# An antibody Fv against an XRE family regulator

An arginine sits in a short loop of the target, between a glycine and a second arginine, offering a binder both a positive charge and a long side chain to lean against. The target is an XRE family transcriptional regulator from Parafrankia sp. EUN1f, possibly just one domain of it. All structures and binding outcomes here are computed predictions, and none comes from an assay.

Target sequence: MMAVMASTTVRVDGTEIRRRRIWLRYPQREMAAKIGMDQGYLSRLECGRRDRVSVQMLARIEAHLGRLDEPASTPRPSIPVESS

Starting antibody Fv: VH: EVHLVESGGALVKPGGSLKLSCAASGFTLSNRMLSWVRQTPDKRLEWVATILDDEGNIYYPDSVKGQFTISRDNAKNTLYLQMSSLKSEDTAMYYCSIRKSVSEVYWGQGTSVTVSS VL: DVLMTQTPLSLPVSLGDQASISCKSSQSLLESDGDNYLEWYLQKPGQSPKLLVYKASNRASGVPDRFSGSGSGTDFTLKISRVEAEDLGTYYCFQDVNDPLAFGGGTKLEIK

In silico complex, binder last:
Amino acid sequence: MMAVMASTTVRVDGTEIRRRRIWLRYPQREMAAKIGMDQGYLSRLECGRRDRVSVQMLARIEAHLGRLDEPASTPRPSIPVESS
Amino acid sequence: EVHLVESGGALVKPGGSLKLSCAASGFTLSNRMLSWVRQTPDKRLEWVATILDDEGNIYYPDSVKGQFTISRDNAKNTLYLQMSSLKSEDTAMYYCSIRKSVSEVYWGQGTSVTVSS
Amino acid sequence: DVLMTQTPLSLPVSLGDQASISCKSSQSLLESDGDNYLEWYLQKPGQSPKLLVYKASNRASGVPDRFSGSGSGTDFTLKISRVEAEDLGTYYCFQDVNDPLAFGGGTKLEIK
């Protein structure tokens, strides 16, 4: 049985999303397509113009970028990352 | 602290061109939502250009599309507005603004453009 | 285009009065994320605009709690519970949902 509130949204840090995506050299258009997000919305999210996504969308973002409530730990393919 | 300083406003004749600058200090402009907003003599505010990132997300209202070009020089931490084919209707105070987040927006002091024969 | 209509154009007050400013949009400003992307700005004489309220009802940092934004969809209100001299100037609403982005025409808050 599906919960009535299946479209709950959560706040995310779009600046961190952008930082991780760029660190991975992941094109914005390509990531938007893979996670099923409108590229325009991803752009607005990453520049701080928007700050919420559905919990389902957050899961898809984190599958590509790692968990956003932790320091960035996803390895860069060609250059080691020194996380804080 | 974030500090924005516009420059380049001038008196120009109709049909002329002008390039405005907005120099930023206290943060890095790259991949930020940056806008130009003008205030006409009747005190109305009109959005005229936005750049969201360095990946091609640039937007204009129809009233200035093809006439104005927004750009950013990351090495100089400076936002630009190139204006061409200027008309008397373009007379305004031009502000740059930056959105750091949904809750934080900063504006410069403005630079004055007058288009008159 | 989204039309933003502010009333009144001029609002004369005495210090200590309550002030109320209306902003109506021709299209809903409620985004699919559940928030209304309606902002309020104050421009004091000789200054650039400053953000007072974002997402219709949230005060920006440093904004006194006598400022209160409310509304949803197409009808929005900014209230000032006790007007002080530093509140005088022109108030603008702004929508950040649909291009072209648009400001209301402004409401000048001034002393009677």
């Amino acid at each position: 049985m599906m919960a009535v509130m299946a479209s709950t949204t959560v706040r995310v840090d779009g600046t961190e999303i952008r930082r991780r995506r760029i660190w991975l050299r992941y094109p914005q258009r390509e990531m938007a397509a893979k996670i099923g997000m409108d590229q325009g919305y991803l752009s607005r999210l990453e520049c701080g113009r928007r700050d919420r996504v559905s919990v389902q969308m957050l899961a898809r973002i984190e599958a590509h970028l790692g968990r956003l409530d932790e320091p960035a730990s996803t390895p860069r393919p060609s250059i080691p990352v020194e996380s804080s | 602290e974030v500090h924005l300083v516009e420059s380049g406003g001038a008196l120009v004749k109709p049909g002329g061109s002008l390039k405005l600058s907005c120099a930023a200090s206290g943060f890095t402009l790259s991949n930020r939502m940056l806008s130009w907003v003008r205030q006409t003599p009747d005190k109305r505010l009109e959005w005229v250009a936005t750049i969201l990132d360095d990946e091609g997300n640039i937007y204009y209202p129809d009233s200035v599309k093809g006439q104005f070009t927004i750009s950013r020089d990351n090495a100089k931490n400076t936002l630009y507005l190139q204006m061409s084919s200027l008309k008397s209707e373009d007379t305004a105070m031009y502000y740059c603004s930056i959105r750091k987040s949904v809750s934080e927006v900063y504006w410069g002091q403005g630079t004055s453009v007058t288009v008159s024969s | 285009d989204v039309l933003m209509t502010q009333t009144p154009l001029s609002l004369p007050v005495s210090l200590g009065d309550q002030a109320s400013i209306s902003c109506k949009s021709s299209q809903s400003l409620l985004e699919s994320d559940g928030d209304n992307y309606l902002e309020w700005y104050l421009q004091k004489p000789g200054q650039s605009p400053k953000l007072l309220v974002y997402k219709a009802s949230n005060r920006a940092s440093g904004v006194p709690d006598r400022f209160s934004g409310s509304g949803s969809g197409t009808d929005f209100t900014l209230k000032i519970s006790r007007v002080e001299a530093e509140d005088l100037g022109t108030y603008y609403c702004f929508q950040d949902v649909n291009d072209p982005l648009a400001f209301g025409g402004g409401t000048k808050l001034e002393i009677k």

That arginine is Arg49. Numbering runs sequentially along each chain; binder residues carry VH or VL, and unprefixed residues are the target's. Each mutant is built on and compared with the reference, the best design so far.

## The loop around Arg49

What does VH Val102→Ala do? It is predicted to diminish binding. This CDR-H3 residue keeps its backbone hydrogen bond with Gly48, but alanine loses valine's contact with Arg50 and Asp51. The smaller side chain probably covers the loop less well, and a new hydrogen bond from VH Asp53 to Gln28 does not compensate.

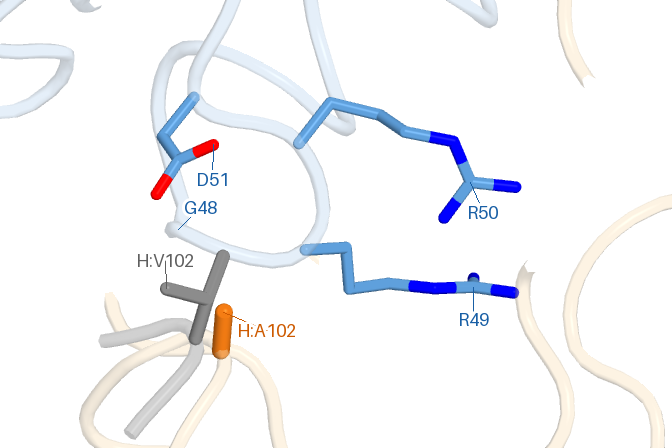
VH Val102→Ala beside Gly48, Arg49, Arg50 and Asp51, with the old side chain gray, the new one orange and target residues blue. The close-ups each come from a single predicted structure, whose polar contacts are dashed; the discussion ignores those that don't recur across predictions.

How does VH Met33→Glu / VL Asp35→Trp / VL Lys55→Glu fare? It comes out behind in the prediction. VH Glu33 adds a salt bridge to methionine's contact with Arg49, and VL Trp35 rests against Arg52, replacing an acid that lay near Asp51. VL Glu55 pairs with Arg11 and Arg52, but turns a salt bridge with Asp51 into a meeting of negative charges. That could be the cost, though no change is isolated.

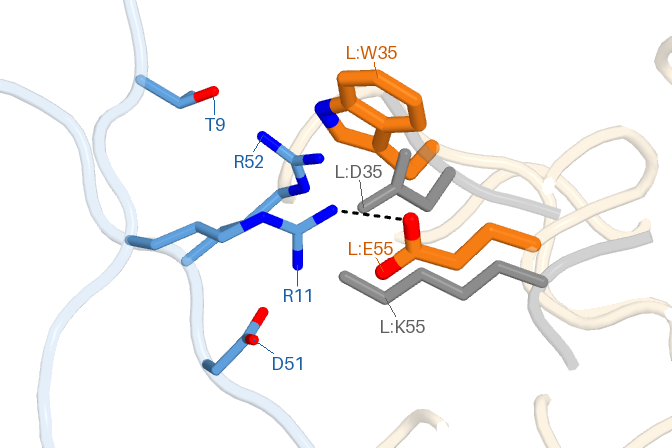
VL Lys55→Glu and VL Asp35→Trp with Thr9, Arg11, Asp51 and Arg52.

And VH Met33→Glu / VH Val102→Lys? The modelled interface deteriorates. VH Glu33 again pairs with Arg49, and VH Lys102 pairs with Asp51, but the backbone bond to Gly48 and valine's contact with Arg50 disappear. Exposed salt bridges compete with water, so they may not repay the loss of a close fit.

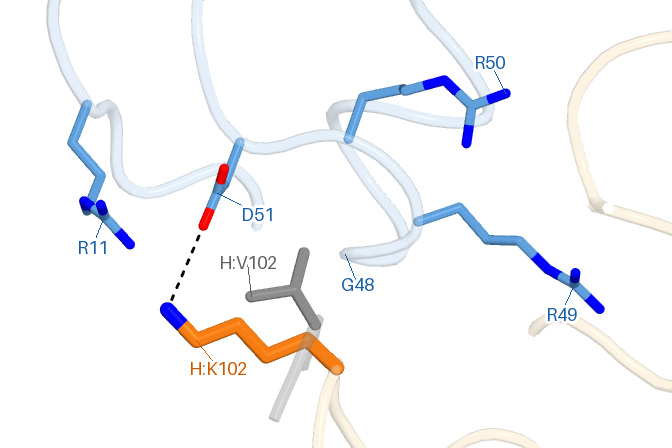
VH Val102→Lys among Arg11, Gly48, Arg49, Arg50 and Asp51.

## The helical face and the adjoining loop

What follows from VH Leu52→Ile / VH Asp53→Ser in CDR-H2? The pair is predicted to boost binding and becomes the reference. Leucine lies against Cys47, while isoleucine reaches Ser43 as well. Serine gives up aspartate's hydrogen bond to Ser43 and finds no lasting partner. Isoleucine's shape is the more plausible benefit, but the changes arrive together.

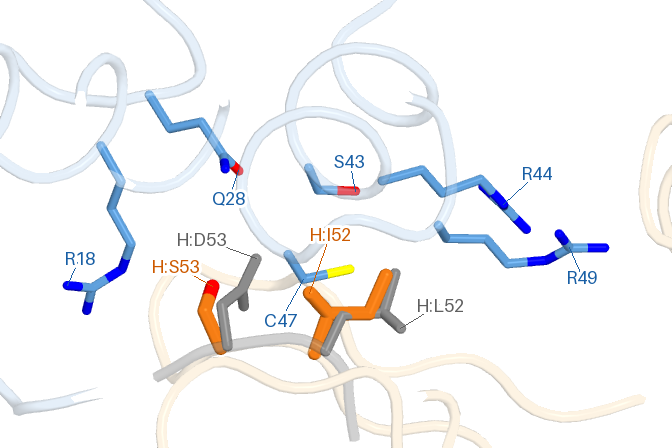
VH Leu52→Ile and VH Asp53→Ser with Arg18, Gln28, Ser43, Arg44, Cys47 and Arg49.

What about VH Arg99→Ser in CDR-H3? This mutant comes out ahead in the prediction and is carried forward. The old arginine presses its positive charge against Arg49; serine keeps the contact and hydrogen-bonds to it instead. VL Asp96 also gains a salt bridge with Arg44. Relief of repulsion likely explains the gain, which survives VH Val102 losing touch with Arg50 and Asp51.

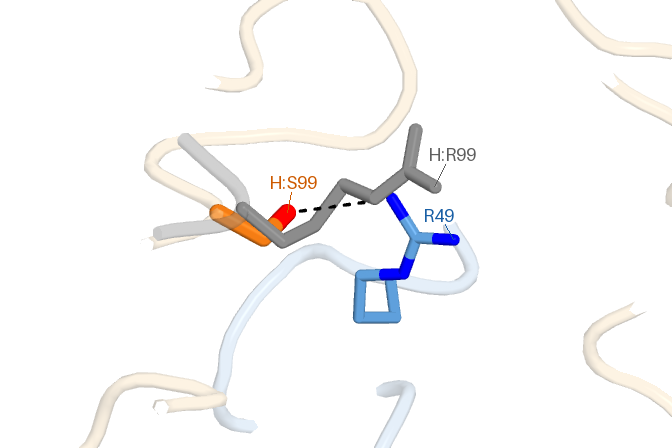
VH Arg99→Ser next to Arg49.

## The edges of the site

Where does VL Asp33→Arg lead? It is expected to give a weaker binder. In the reference, this CDR-L1 aspartate hydrogen-bonds to Tyr41 and lies against Tyr41 and Arg52. Arginine meets Gly48 instead as the binder shifts, and VH Glu55 loses its salt bridge with Arg18. A long positive side chain seems poorly suited to these arginine-rich surroundings.

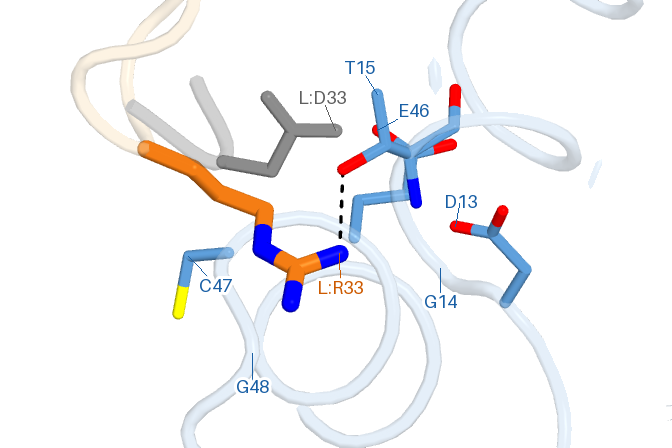
VL Asp33→Arg near Asp13, Thr15, Cys47 and Gly48, with the old binder laid onto the new pose.

What is the effect of VH Thr28→Ser / VH Leu34→Met / VH Val105→Ala? The modelled interface deteriorates. The first two positions have no regular target contact, and VH Val105 only grazes Arg49, which alanine does not reach. Elsewhere, VH Ile52 leaves Cys47, and VH Asp54 replaces VH Glu55 as the salt-bridge partner of Arg18. The effect may be indirect; the contacts do not identify a cause.

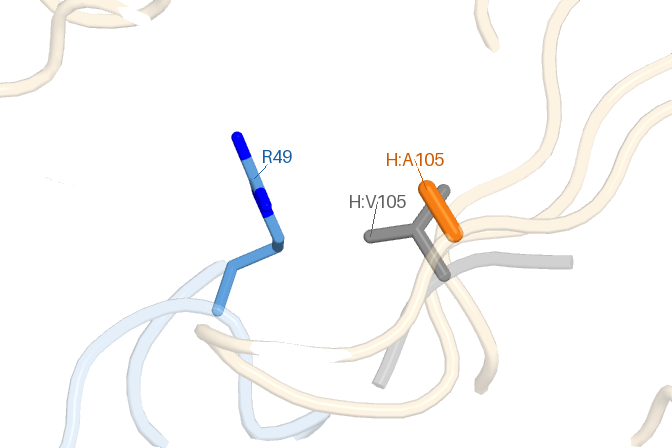
VH Val105→Ala near Arg49.

How does the interface respond to VH Val102→Ala / VL Asp33→Tyr / VL Asp99→Pro? Predicted binding diminishes sharply, and the binder adopts a different pose. VH Ala102 moves from Gly48 to Asp13 and Thr15, and VL Tyr33 leaves Tyr41 for Arg18 and Gln28. VL Pro99 lies against Arg25, whereas aspartate paired with Arg44. Losing these anchors together may be what unseats the binder.

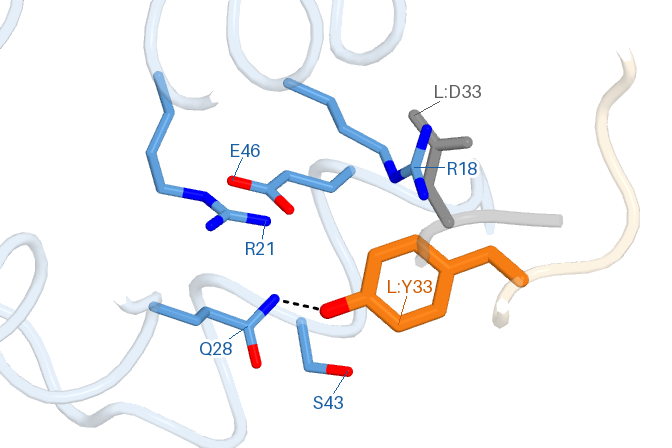
VL Asp33→Tyr among Arg18, Arg21, Gln28, Ser43 and Glu46, with the old binder laid onto the new pose.

Does VH Asn31→Asp in CDR-H1 make a difference? Predicted binding stays about level, so the reference stands. Asparagine hydrogen-bonds to Arg18 and the Glu46 backbone and touches Cys47; aspartate merely rests against Arg18. General attraction to that arginine may offset the lost bonds, though no salt bridge forms.

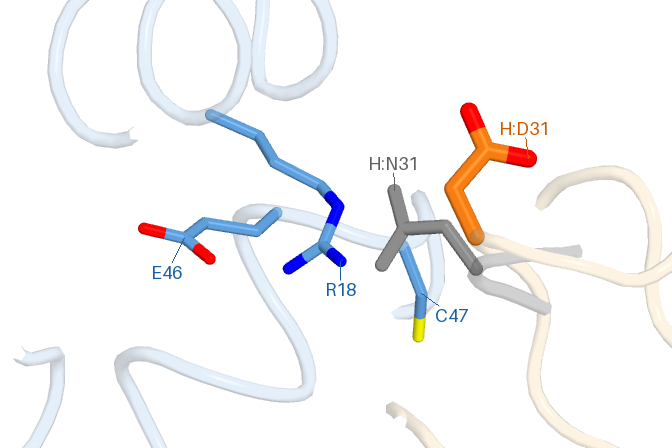
VH Asn31→Asp with Arg18, Glu46 and Cys47.

What happens with VH Lys100→Met? The prediction hardly moves, and the change is not kept. Both side chains only brush Cys47, although VH Val102 regains contact with Arg50. Charge at this peripheral CDR-H3 position appears to matter little.

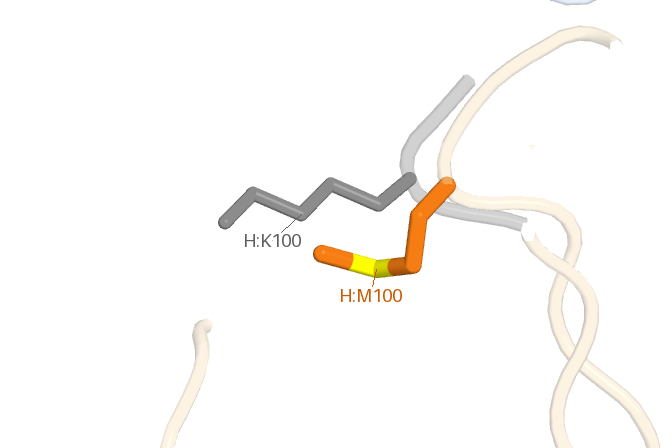
VH Lys100→Met, with no target residue near enough to be drawn.

What comes of VH Asn31→Asp / VL Ser32→Arg? This is expected to be a much weaker binder. The pose shifts, taking VH Asp31 from asparagine's site at Arg18 to Arg21 and Ile22. VL Arg32 meets Gly66, where serine had skimmed Tyr41. VL Asp33 loses its fit against Tyr41, and VL Asp96 its salt bridge with Arg44. Since VH Asn31→Asp alone is neutral, suspicion falls on the added arginine, by itself or in combination.

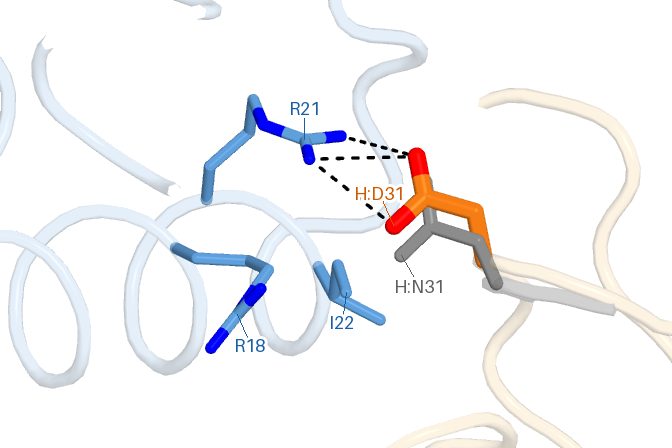
VH Asn31→Asp near Arg18, Arg21 and Ile22, with the old binder laid onto the new pose.

## Around Gln28, Ser43 and Arg44

How does VH Ser53→Asp / VL Asn58→Glu / VL Asn98→Ser compare? The modelled interface improves, making this the new reference. The restored VH Asp53 hydrogen-bonds to Gln28 and Ser43, where serine made only glancing contact with Arg18 and Gln28. VH Asn57 gains a bond to Ser43, and VH Met33 reaches Arg44. Neither VL position engages the target before or after, so aspartate is the likeliest contributor, though their indirect effects cannot be excluded.

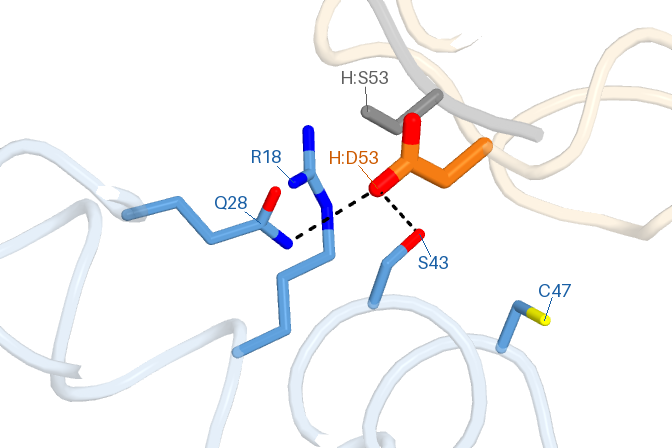
VH Ser53→Asp with Arg18, Gln28, Ser43 and Cys47.

What of VH Met33→Glu / VH Ile52→Leu / VH Asn57→Leu? It comes out far behind in the prediction. VH Glu33 turns methionine's contact with Arg44 into a salt bridge, and VH Leu52 keeps Ser43 and Arg44 while adding Gly40. However, VH Leu57 only leans on Gln39 and cannot make asparagine's hydrogen bonds to Gln28, Gln39 and Ser43. Stranding those polar groups is a plausible cost, though the other changes may share it.

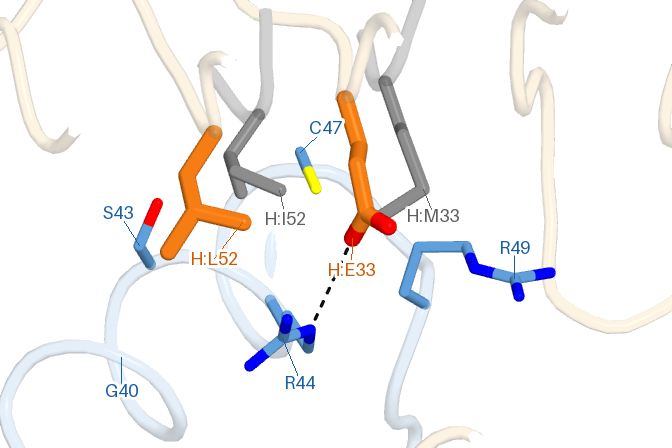
VH Ile52→Leu and VH Met33→Glu with Gly40, Ser43, Arg44, Cys47 and Arg49.

What results from VH Arg32→His / VH Asp53→Glu / VL Glu39→Tyr? The trio is predicted to diminish binding greatly. VH position 32 remains marginal, near Cys47. The longer VH Glu53 loses the hydrogen bonds to Gln28 and Ser43, and VL Tyr39 replaces a salt bridge to Arg49 with a hydrogen bond and side-chain contact. VH Glu55 also loses its pairing with Arg18. Both the reach and the charge of the original acids may matter.

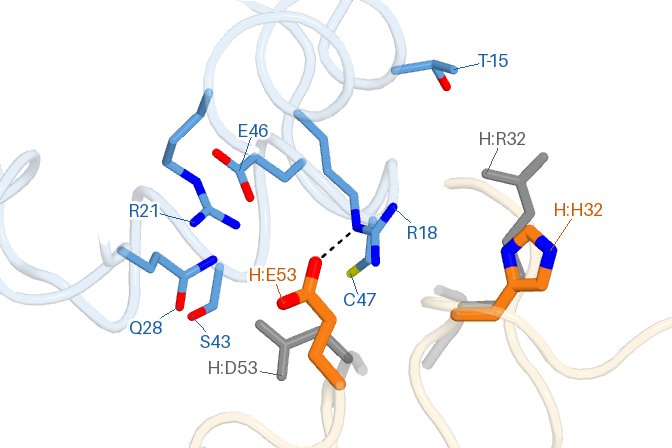
VH Asp53→Glu and VH Arg32→His near Arg18, Gln28, Ser43 and Cys47.

And VH Thr28→Ser by itself? The modelled interface is essentially unchanged, and the reference stays. Neither side chain has a lasting target contact. This suggests that the earlier setback involving this change owed more to VH Leu34→Met or VH Val105→Ala, although the reference differed then.

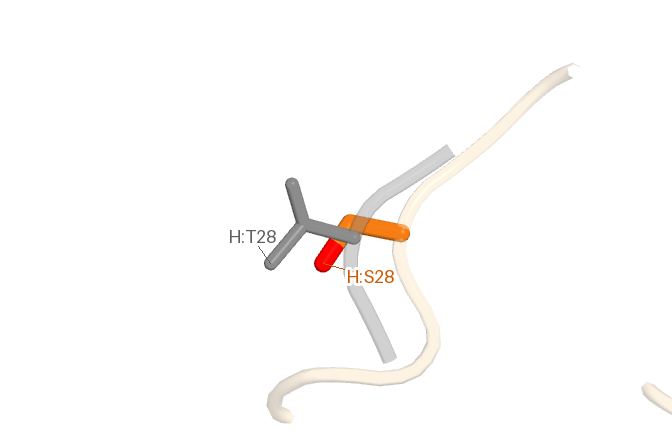
VH Thr28→Ser, with no target residue close enough to appear.

## The interface as a whole

The best design carries VH Leu52→Ile / VH Arg99→Ser / VL Asn58→Glu / VL Asn98→Ser, with VH Asp53 as it was at the start. It is expected to be a much stronger binder than the starting Fv, with moderate confidence in the modelled interface.

Its sequence: VH: EVHLVESGGALVKPGGSLKLSCAASGFTLSNRMLSWVRQTPDKRLEWVATIIDDEGNIYYPDSVKGQFTISRDNAKNTLYLQMSSLKSEDTAMYYCSISKSVSEVYWGQGTSVTVSS VL: DVLMTQTPLSLPVSLGDQASISCKSSQSLLESDGDNYLEWYLQKPGQSPKLLVYKASERASGVPDRFSGSGSGTDFTLKISRVEAEDLGTYYCFQDVSDPLAFGGGTKLEIK

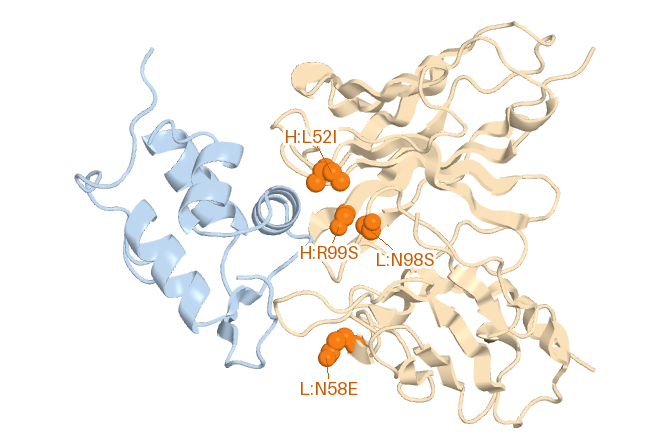
The whole final complex, with the target pale blue, the binder pale orange and side chains that differ from the start as orange spheres.

What does this target want from a binder? The predictions favor acids and small polar groups around its arginines. VL Glu39 and VH Ser99 meet Arg49, VL Asp96 pairs with Arg44, Arg49 and Arg50, and VL Glu31 and VL Asp99 add bridges to Arg50 and Arg44 respectively. VH Glu55 serves Arg18 and Arg21, while the target's acidic Asp51 takes a positive partner, VL Lys55.

They also favor short hydrogen-bonding side chains: VH Asp53 and VH Asn57 at Gln28 and Ser43, and VL Asp33 at Tyr41. Nonpolar contact comes from VH Met33, VH Ile52 and VH Val102, whose backbone holds Gly48.

The predictions argue against arginine at VH position 99 or VL positions 32 and 33, and against shrinking VH Val102. Extra salt bridges are no guarantee: every mutant with VH Glu33 falls behind, though always alongside other changes. An acid seems most useful where it fits without displacing a close contact or a hydrogen bond.